The binder covers a long helical stretch of its target, a ribbon-helix-helix protein with a CopG domain from Virgibacillus. This surface begins with a mixture of polar side chains and leucines, becomes more hydrophobic toward the end of the helix, and continues into a loop and a short helical segment.

The target sequence is: MEIKIRDVDPTIVKRIDQNAKDKGLSRNAYLKQQLESFAIINGVKNDRVWFEEVLRQVREVLESNYYRLEQLEKQHERVLFLLSLITNVDMEDVHAFLGRQ

The starting design, a three-helix minibinder of 86 residues, is: SARQDLQDIINLAEAALKDKRENGLTYKEIIAYLNEILAAAQTALSNLINKGDPSEQDYVAMKDFADIIDVVKAKIEINKARLAAQ

A model of the two together, with the target as the first chain:
């Protein structure tokens, strides 16, 4: 479906073209994006949905970073624990060592 | 990745512990396992150093591998001393 808009001020068209260029979009692609935003999201409701999405994304990043650091710490602790078990000295050996003092 | 390298080290250590529990290990065999773990940790640290543009998680992992290297080296020297005392 095609939308035709007449009598648009040339200065406004030039600004639209510059805004499209700044986003790496054609005039048509930029206008289509703006119309979709206008038709789907408007007013205070749109601002709330946007904030909720941004907060959700920030939380996901923070939780992902926390989870990765927690897993590194658990793995590091496990290595140290296993190394202590591999090299653990028998109580007989400890007793013999102390007896030489 | 650093997490995979840590898991590989865990797997090596678990294999060594299983062998110790099932068959026993001489001090020479313990040192051989420790040298294998040392090489894996040194390679993991080298990979992080050579990566370029390290993240905060990469710096944490570097510290963890350096700590593992230090602990393993100390345990190698302890077991060399035990072997020499036989």
């Amino acid at each position: 479906m095609e939308i035709k808009i007449r009598d648009v001020d040339p200065t406004i068209v030039k600004r639209i073209d510059q805004n499209a260029k700044d986003k790496g979009l054609s005039r048509n692609a930029y206008l289509k994006q703006q119309l979709e935003s206008f038709a789907i999201i408007n007013g205070v409701k749109n601002d709330r949905v946007w904030f909720e999405e941004v907060l959700r994304q920030v939380r996901e990043v923070l939780e992902s970073n926390y989870y990765r650091l927690e897993q590194l710490e658990k793995q590091h602790e496990r290595v140290l624990f296993l190394l202590s078990l591999i090299t653990n000295v028998d109580m007989e050996d400890v007793h013999a060592f102390l007896g030489r003092q | 990745s650093a997490r995979q390298d840590l898991q590989d080290i865990i797997n090596l250590a678990e294999a060594a512990l299983k062998d110790k529990r099932e068959n026993g290990l001489t001090y020479k065999e313990i040192i051989a396992y420790l040298n294998e773990i040392l090489a894996a940790a040194q390679t993991a640290l080298s990979n992080l150093i050579n990566k370029g543009d390290p993240s905060e998680q990469d710096y944490v992992a570097m510290k963890d591998f350096a700590d593992i290297i230090d602990v393993v080296k100390a345990k190698i020297e302890i077991n060399k001393a035990r072997l020499a005392a036989q």

The binder meets the target mainly through its first and third helices. Each step makes one mutation in the parent, meaning the best design up to that point. All structures and effects on binding described here are computed, and none is measured.

## Step 1: Gln57Glu

Changing glutamine 57 to glutamate, in the binder's third helix, leaves predicted binding about the same. The glutamine rests against the target's Arg68 and Leu69. The glutamate keeps the leucine contact and forms a salt bridge with Arg68, while the binder's Arg3 loses touch with the target's Gln71. An exposed ion pair often gains little over the hydration it replaces, which may apply here. The parent is kept.

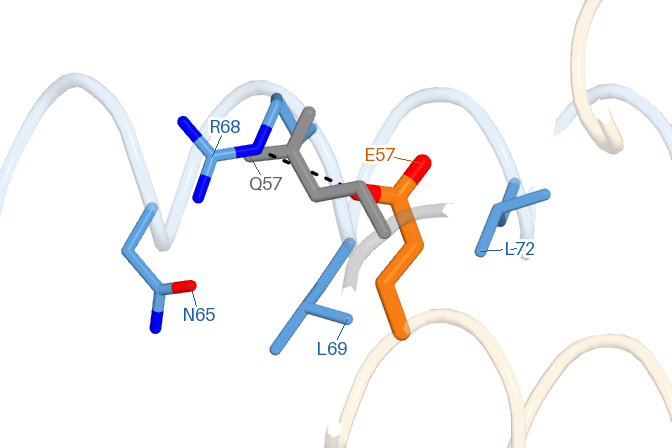
Glutamine 57 to glutamate beside the target's Asn65, Arg68, Leu69 and Leu72, with the old side chain in gray, the new one in orange and target residues in blue. In every panel, a dashed line is a polar contact in that particular model; the description keeps to bonds found in a majority of the models.

## Step 2: Arg3Gln

Near the start of the first helix, the mutation of arginine 3 to glutamine has a neutral predicted effect. The arginine lies against the target's Gln71 and Leu72, and its backbone hydrogen bonds to Gln75. Glutamine gives up Gln71 but retains the rest. A bond made by the main chain can survive a change of side chain, and the positive charge appears dispensable. Arg3 stays.

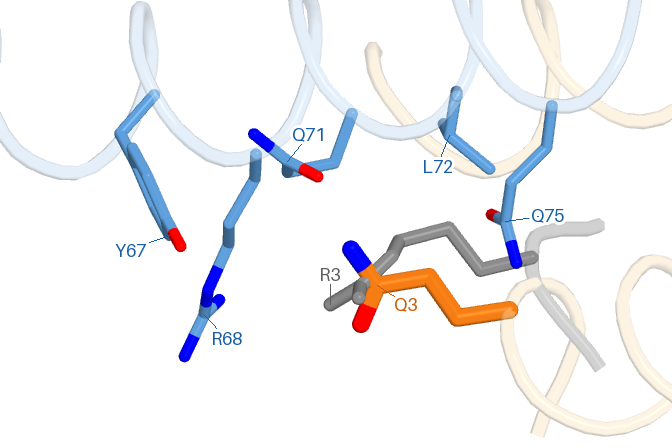
Arginine 3 to glutamine, with the target's Gln71, Leu72 and Gln75.

## Step 3: Ala13Glu

Mutating alanine 13 to glutamate is predicted to impair binding severely. The alanine, midway along the first helix, sets its methyl group against the target's Leu82. With glutamate, the binder cannot be placed reliably on the target, so any explanation rests on the parent's structure. A longer, charged side chain probably finds neither room nor a polar partner beside that leucine. The mutation is discarded.

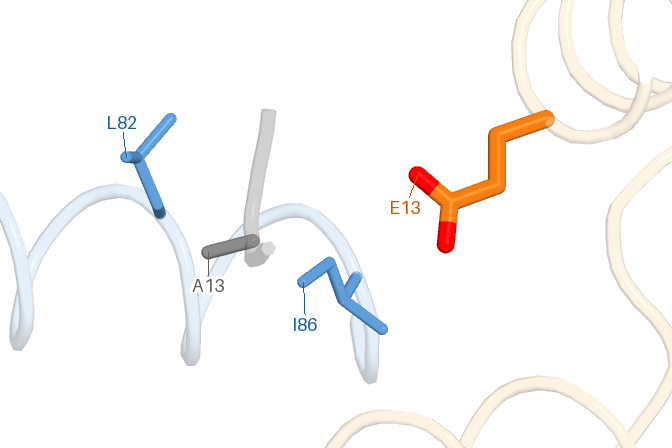
Alanine 13 to glutamate, laid onto the parent's pose, near the target's Leu82 and Ile86.

## Step 4: Glu14Asp

One residue along, glutamate 14 becomes aspartate, and the design ranks lower. The glutamate forms a salt bridge with the target's Arg78 and also leans on Leu82. The variant's position on the target is uncertain, leaving its contacts unknown. Aspartate has the same charge but one methylene fewer, so it may struggle to reach the arginine while covering the leucine; it is also a poorer helix former. Glu14 is retained.

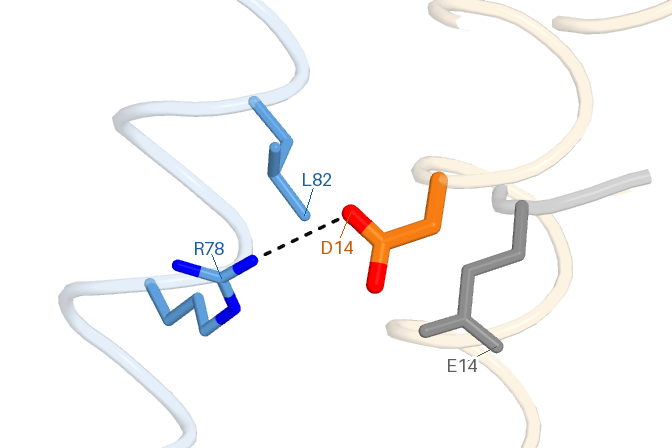
Glutamate 14 to aspartate, with the target's Arg78 and Leu82.

## Step 5: Asp64Tyr

With aspartate 64 changed to tyrosine in the third helix, computed binding goes up. The aspartate touches only the target's His76, to which it hydrogen bonds. Tyrosine gives up that bond but spreads across Leu72, Glu73 and His76. Elsewhere, the binder's Gln57 gains a hydrogen bond to the target's Asn65, while its Ile37 and Asp67 lose their packing against Leu83 and His76, respectively.

The likely advantage is coverage: a broad aromatic ring can span neighboring turns of the target helix that a short carboxylate cannot. The Tyr64 design becomes the parent.

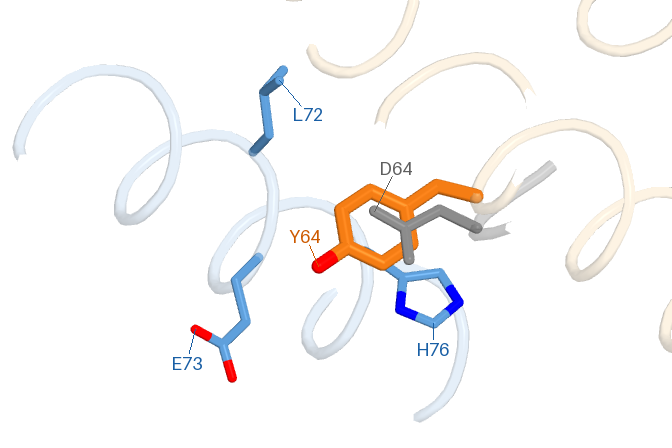
Aspartate 64 to tyrosine, with the target's Leu72, Glu73 and His76.

## Step 6: Leu6Ile

The mutation of leucine 6 to isoleucine, in the first helix, underperforms in silico. Leucine fits against the target's Leu72 and Gln75, whereas isoleucine meets only Gln75. The two are isomers of similar hydrophobicity, which points to shape as the cause. Isoleucine branches next to the backbone and seems unable to put its bulk where Leu72 lies. The parent keeps its leucine.

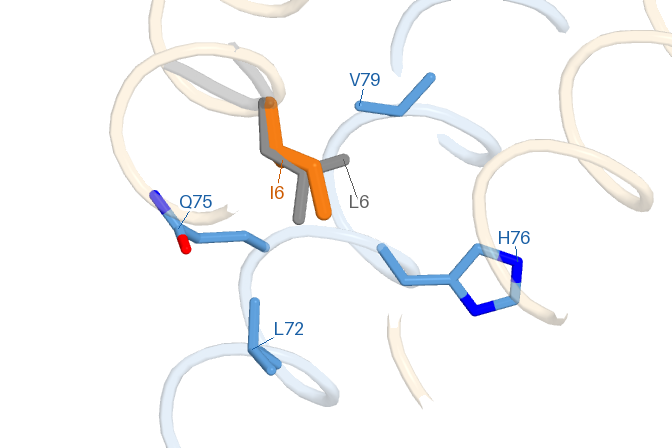
Leucine 6 to isoleucine, with the parent laid onto the new pose, among the target's Leu72, Gln75, His76 and Val79.

## Step 7: Lys20Tyr

For lysine 20 to tyrosine, the predicted effect is strongly negative. This lysine sits late in the first helix, touches the target's Ile86, and hydrogen bonds to the backbone of Leu85, Ile86 and Asn88, where the target helix ends. No dependable binding arrangement emerges for the variant.

The C-terminal end of a helix exposes carbonyl oxygens and carries a partial negative charge, making a flexible ammonium group a natural cap. A rigid, neutral phenol presumably cannot stand in for it. Lys20 remains.

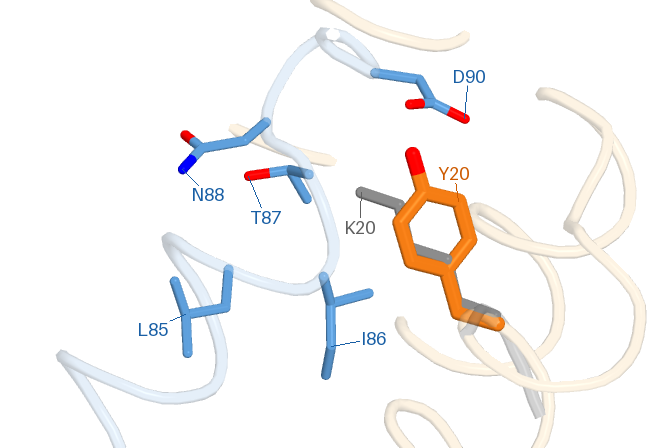
Lysine 20 to tyrosine, laid onto the parent's pose, near the target's Leu85, Ile86, Thr87, Asn88 and Asp90.

## Step 8: Tyr64Leu

When tyrosine 64 is changed to leucine, computed binding goes down. Leucine still meets the target's Leu72 and His76, but no longer Glu73. The binder's Ile37 regains the target's Leu83, and its Lys75 loses a hydrogen bond to Thr87. Since both aspartate and leucine rank below tyrosine, the ring's breadth and reach seem to matter more than hydrophobicity alone. Tyr64 is carried forward.

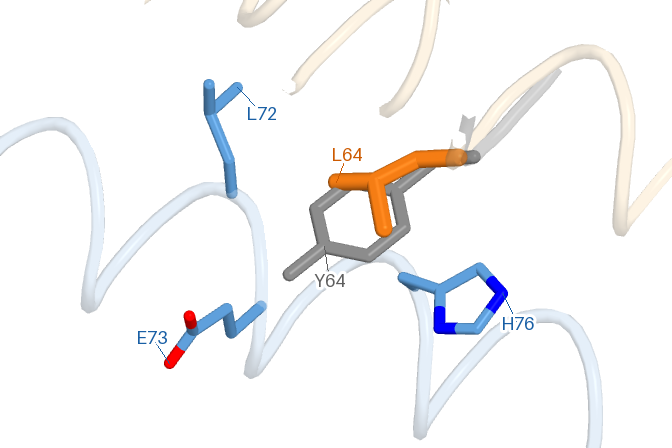
Tyrosine 64 to leucine, with the target's Leu72, Glu73 and His76.

## Step 9: Leu6Lys

Replacing leucine 6 with lysine makes the design rank far lower. The leucine's contacts with the target's Leu72 and Gln75 have no clear counterpart, because the variant lacks a well-defined placement. Lysine has the length, but it is unbranched and ends in a charge that is costly to remove from water, probably a poor match for a site that includes a leucine. The parent is unchanged.

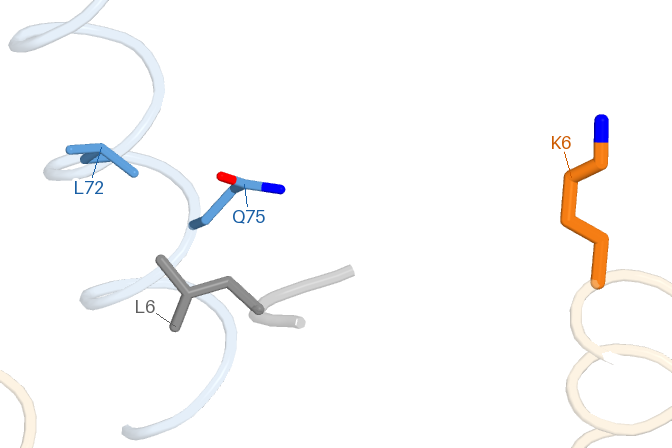
Leucine 6 to lysine, laid onto the parent's pose, beside the target's Leu72 and Gln75.

## Step 10: Leu17Ile

Leucine 17 to isoleucine, also in the first helix, is predicted to impair binding. The leucine rests on the target's Leu85, and the isoleucine reaches Leu82 and Ile86 as well. The binder's Ile37 picks up the target's Leu83, while its Lys20 slips off Ile86. These broader contacts do not explain the decline. A disturbance of Lys20, or isoleucine's weaker preference for helices, could contribute. Leu17 is kept.

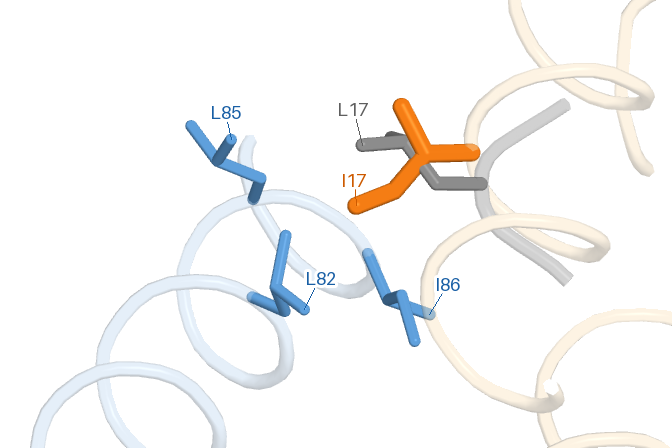
Leucine 17 to isoleucine, with the target's Leu82, Leu85 and Ile86.

## Step 11: Lys20Glu

Computed binding falls steeply when lysine 20 becomes glutamate. The hydrogen bonds to the end of the target helix disappear, and the glutamate makes no consistent contact with the target. Some packing shifts, with the binder's Ile10 and Leu17 meeting the target's Leu82 and its Val71 leaving Leu80. A carboxylate cannot donate hydrogen bonds to carbonyls and should be repelled by them. Together with the tyrosine result, this suggests a need for a flexible, positively charged donor. The mutation is dropped.

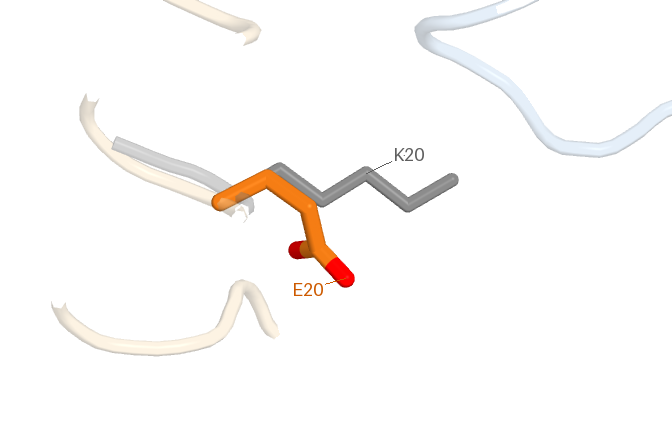
Lysine 20 to glutamate, with the parent laid onto the new pose and no target residue close enough to be drawn.

## Step 12: Glu56Asp

The predicted effect of glutamate 56 to aspartate, in the third helix, is negative. The glutamate only grazes the target's Asn65 and Leu69, and the shorter aspartate has no lasting contact at all. So marginal a loss hardly accounts for the result; aspartate's lower helix propensity may play a part. Glu56 stays in the parent.

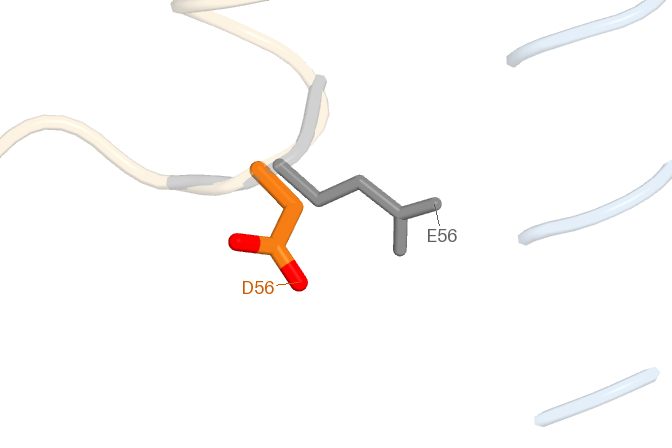
Glutamate 56 to aspartate, with the parent laid onto the new pose and no target residue within drawing range.

## Step 13: Leu6Glu

Leucine 6 to glutamate underperforms in silico by a wide margin. Glutamate stays against the target's Gln75 but loses Leu72. The hydrogen bonds from the binder's Arg3 to Gln75 and from its Gln57 to Asn65 also vanish, although its Ile37 regains the target's Leu83. With either charge very costly and isoleucine less so, position 6 appears to need a nonpolar side chain first and leucine's shape second. The leucine is retained.

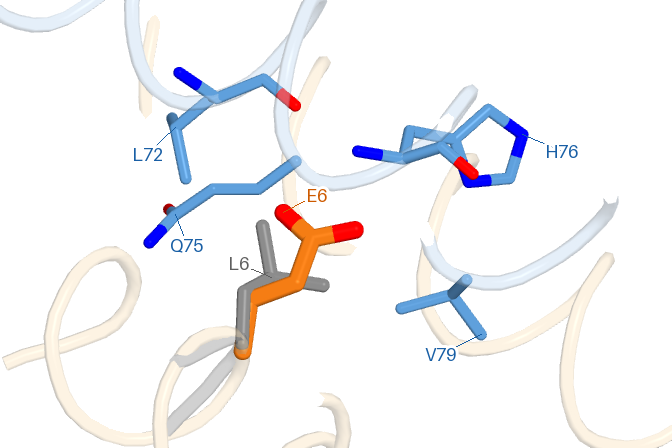
Leucine 6 to glutamate, with the parent laid onto the new pose, among the target's Leu72, Gln75, His76 and Val79.

## Step 14: Val72Ile

In the third helix, valine 72 to isoleucine ranks level with the parent. Both side chains lie against the target's Leu83, and the only contact added is between the binder's Leu17 and the target's Ile86. Valine already branches next to the backbone, so this mutation preserves the basic shape, and the extra carbon finds no new partner. The parent keeps Val72.

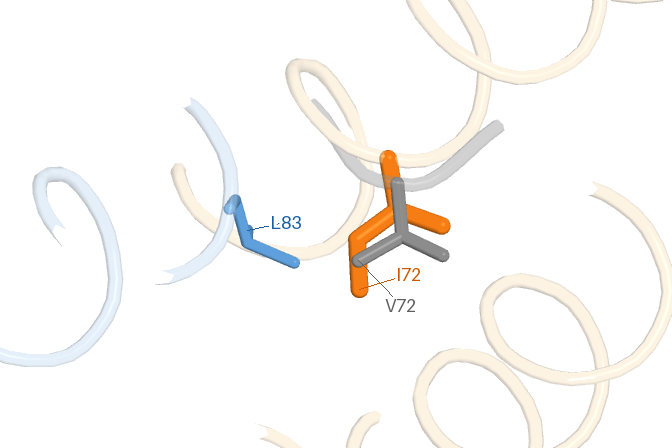
Valine 72 to isoleucine, beside the target's Leu83.

## Step 15: Lys75Met

The mutation of lysine 75 to methionine, farther along the third helix, is predicted to improve binding. Lysine lies against the target's Leu83 and Thr87 and hydrogen bonds to the threonine. Methionine forgoes that bond, keeps the packing and extends to Val94, beyond the target's loop. The binder's Asp67 and Asp70 now form salt bridges with the target's Arg100, and its Leu17 gains Ile86.

Methionine offers similar length and flexibility without the charge. That plausibly lets the target's hydrophobic C-terminal segment settle against the binder, bringing Arg100 within reach. The Met75 design becomes the parent.

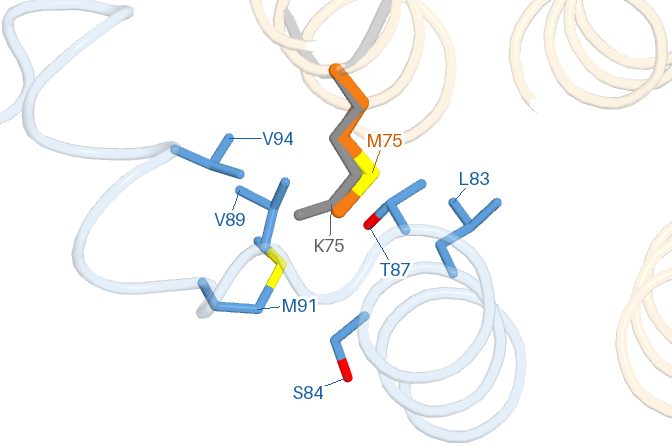
Lysine 75 to methionine, with the parent laid onto the new pose, among the target's Leu83, Thr87, Val89, Met91 and Val94.

## Step 16: Arg3Gln

Arginine 3 to glutamine, now in the parent containing Met75, makes no appreciable difference to computed binding. The side chain trades the target's Gln71 for Leu72, its backbone bond to Gln75 persists, and the binder's Glu56 gains a hydrogen bond to the target's Asn65. As in step 2, the position seems to accept either residue. The mutation is not adopted.

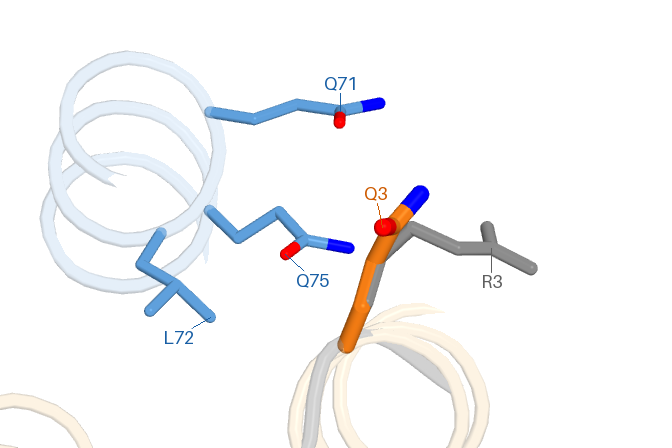
Arginine 3 to glutamine, with the target's Gln71, Leu72 and Gln75.

## What the target wants from a binder

The best design carries aspartate 64 to tyrosine and lysine 75 to methionine. It ranks far above the starting design in silico, and its interface is predicted with confidence.

Its sequence is: SARQDLQDIINLAEAALKDKRENGLTYKEIIAYLNEILAAAQTALSNLINKGDPSEQDYVAMKYFADIIDVVKAMIEINKARLAAQ

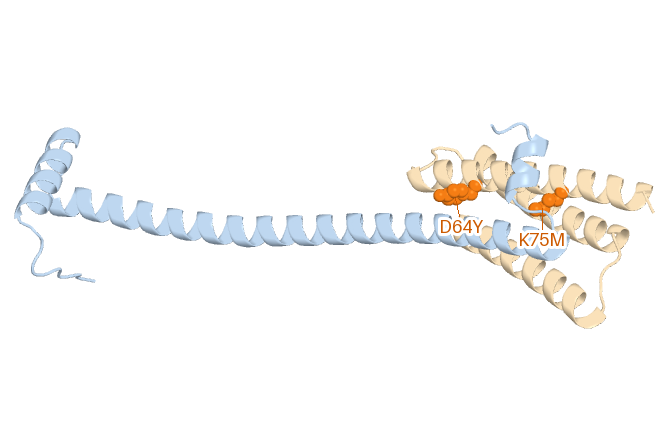
The final complex, with the target in pale blue, the binder in pale orange and the side chains that differ from the start, Tyr64 and Met75, as orange spheres.

Along the binder's first helix, the predictions favor leucine at position 6 against the target's Leu72, a small residue at 13 against Leu82, and glutamate at 14 to reach Arg78. They also favor leucine at 17 against Leu85 and Ile86, and lysine at 20 to cap the target helix.

Along the third helix, they favor a broad aromatic side chain at 64, across the target's Leu72, Glu73 and His76, and a long nonpolar one at 75, among Leu83, Thr87 and Val94. In the final model, the binder's Val71, Ala74 and Ile78 extend the hydrophobic patch over the target's C-terminal region, and its Asp67 and Asp70 pair with Arg100, although none of these is tested by mutation. Positions 3, 57 and 72 tolerate the similar residues tried.

The predictions argue against charge at positions 6 and 13, loss of the lysine at 20, shortening glutamate 14 or 56 to aspartate, and exchanging leucine 6 or 17 for isoleucine. On this surface, both computed gains come from giving up a charged, hydrogen-bonding side chain for an uncharged one that covers more of the target.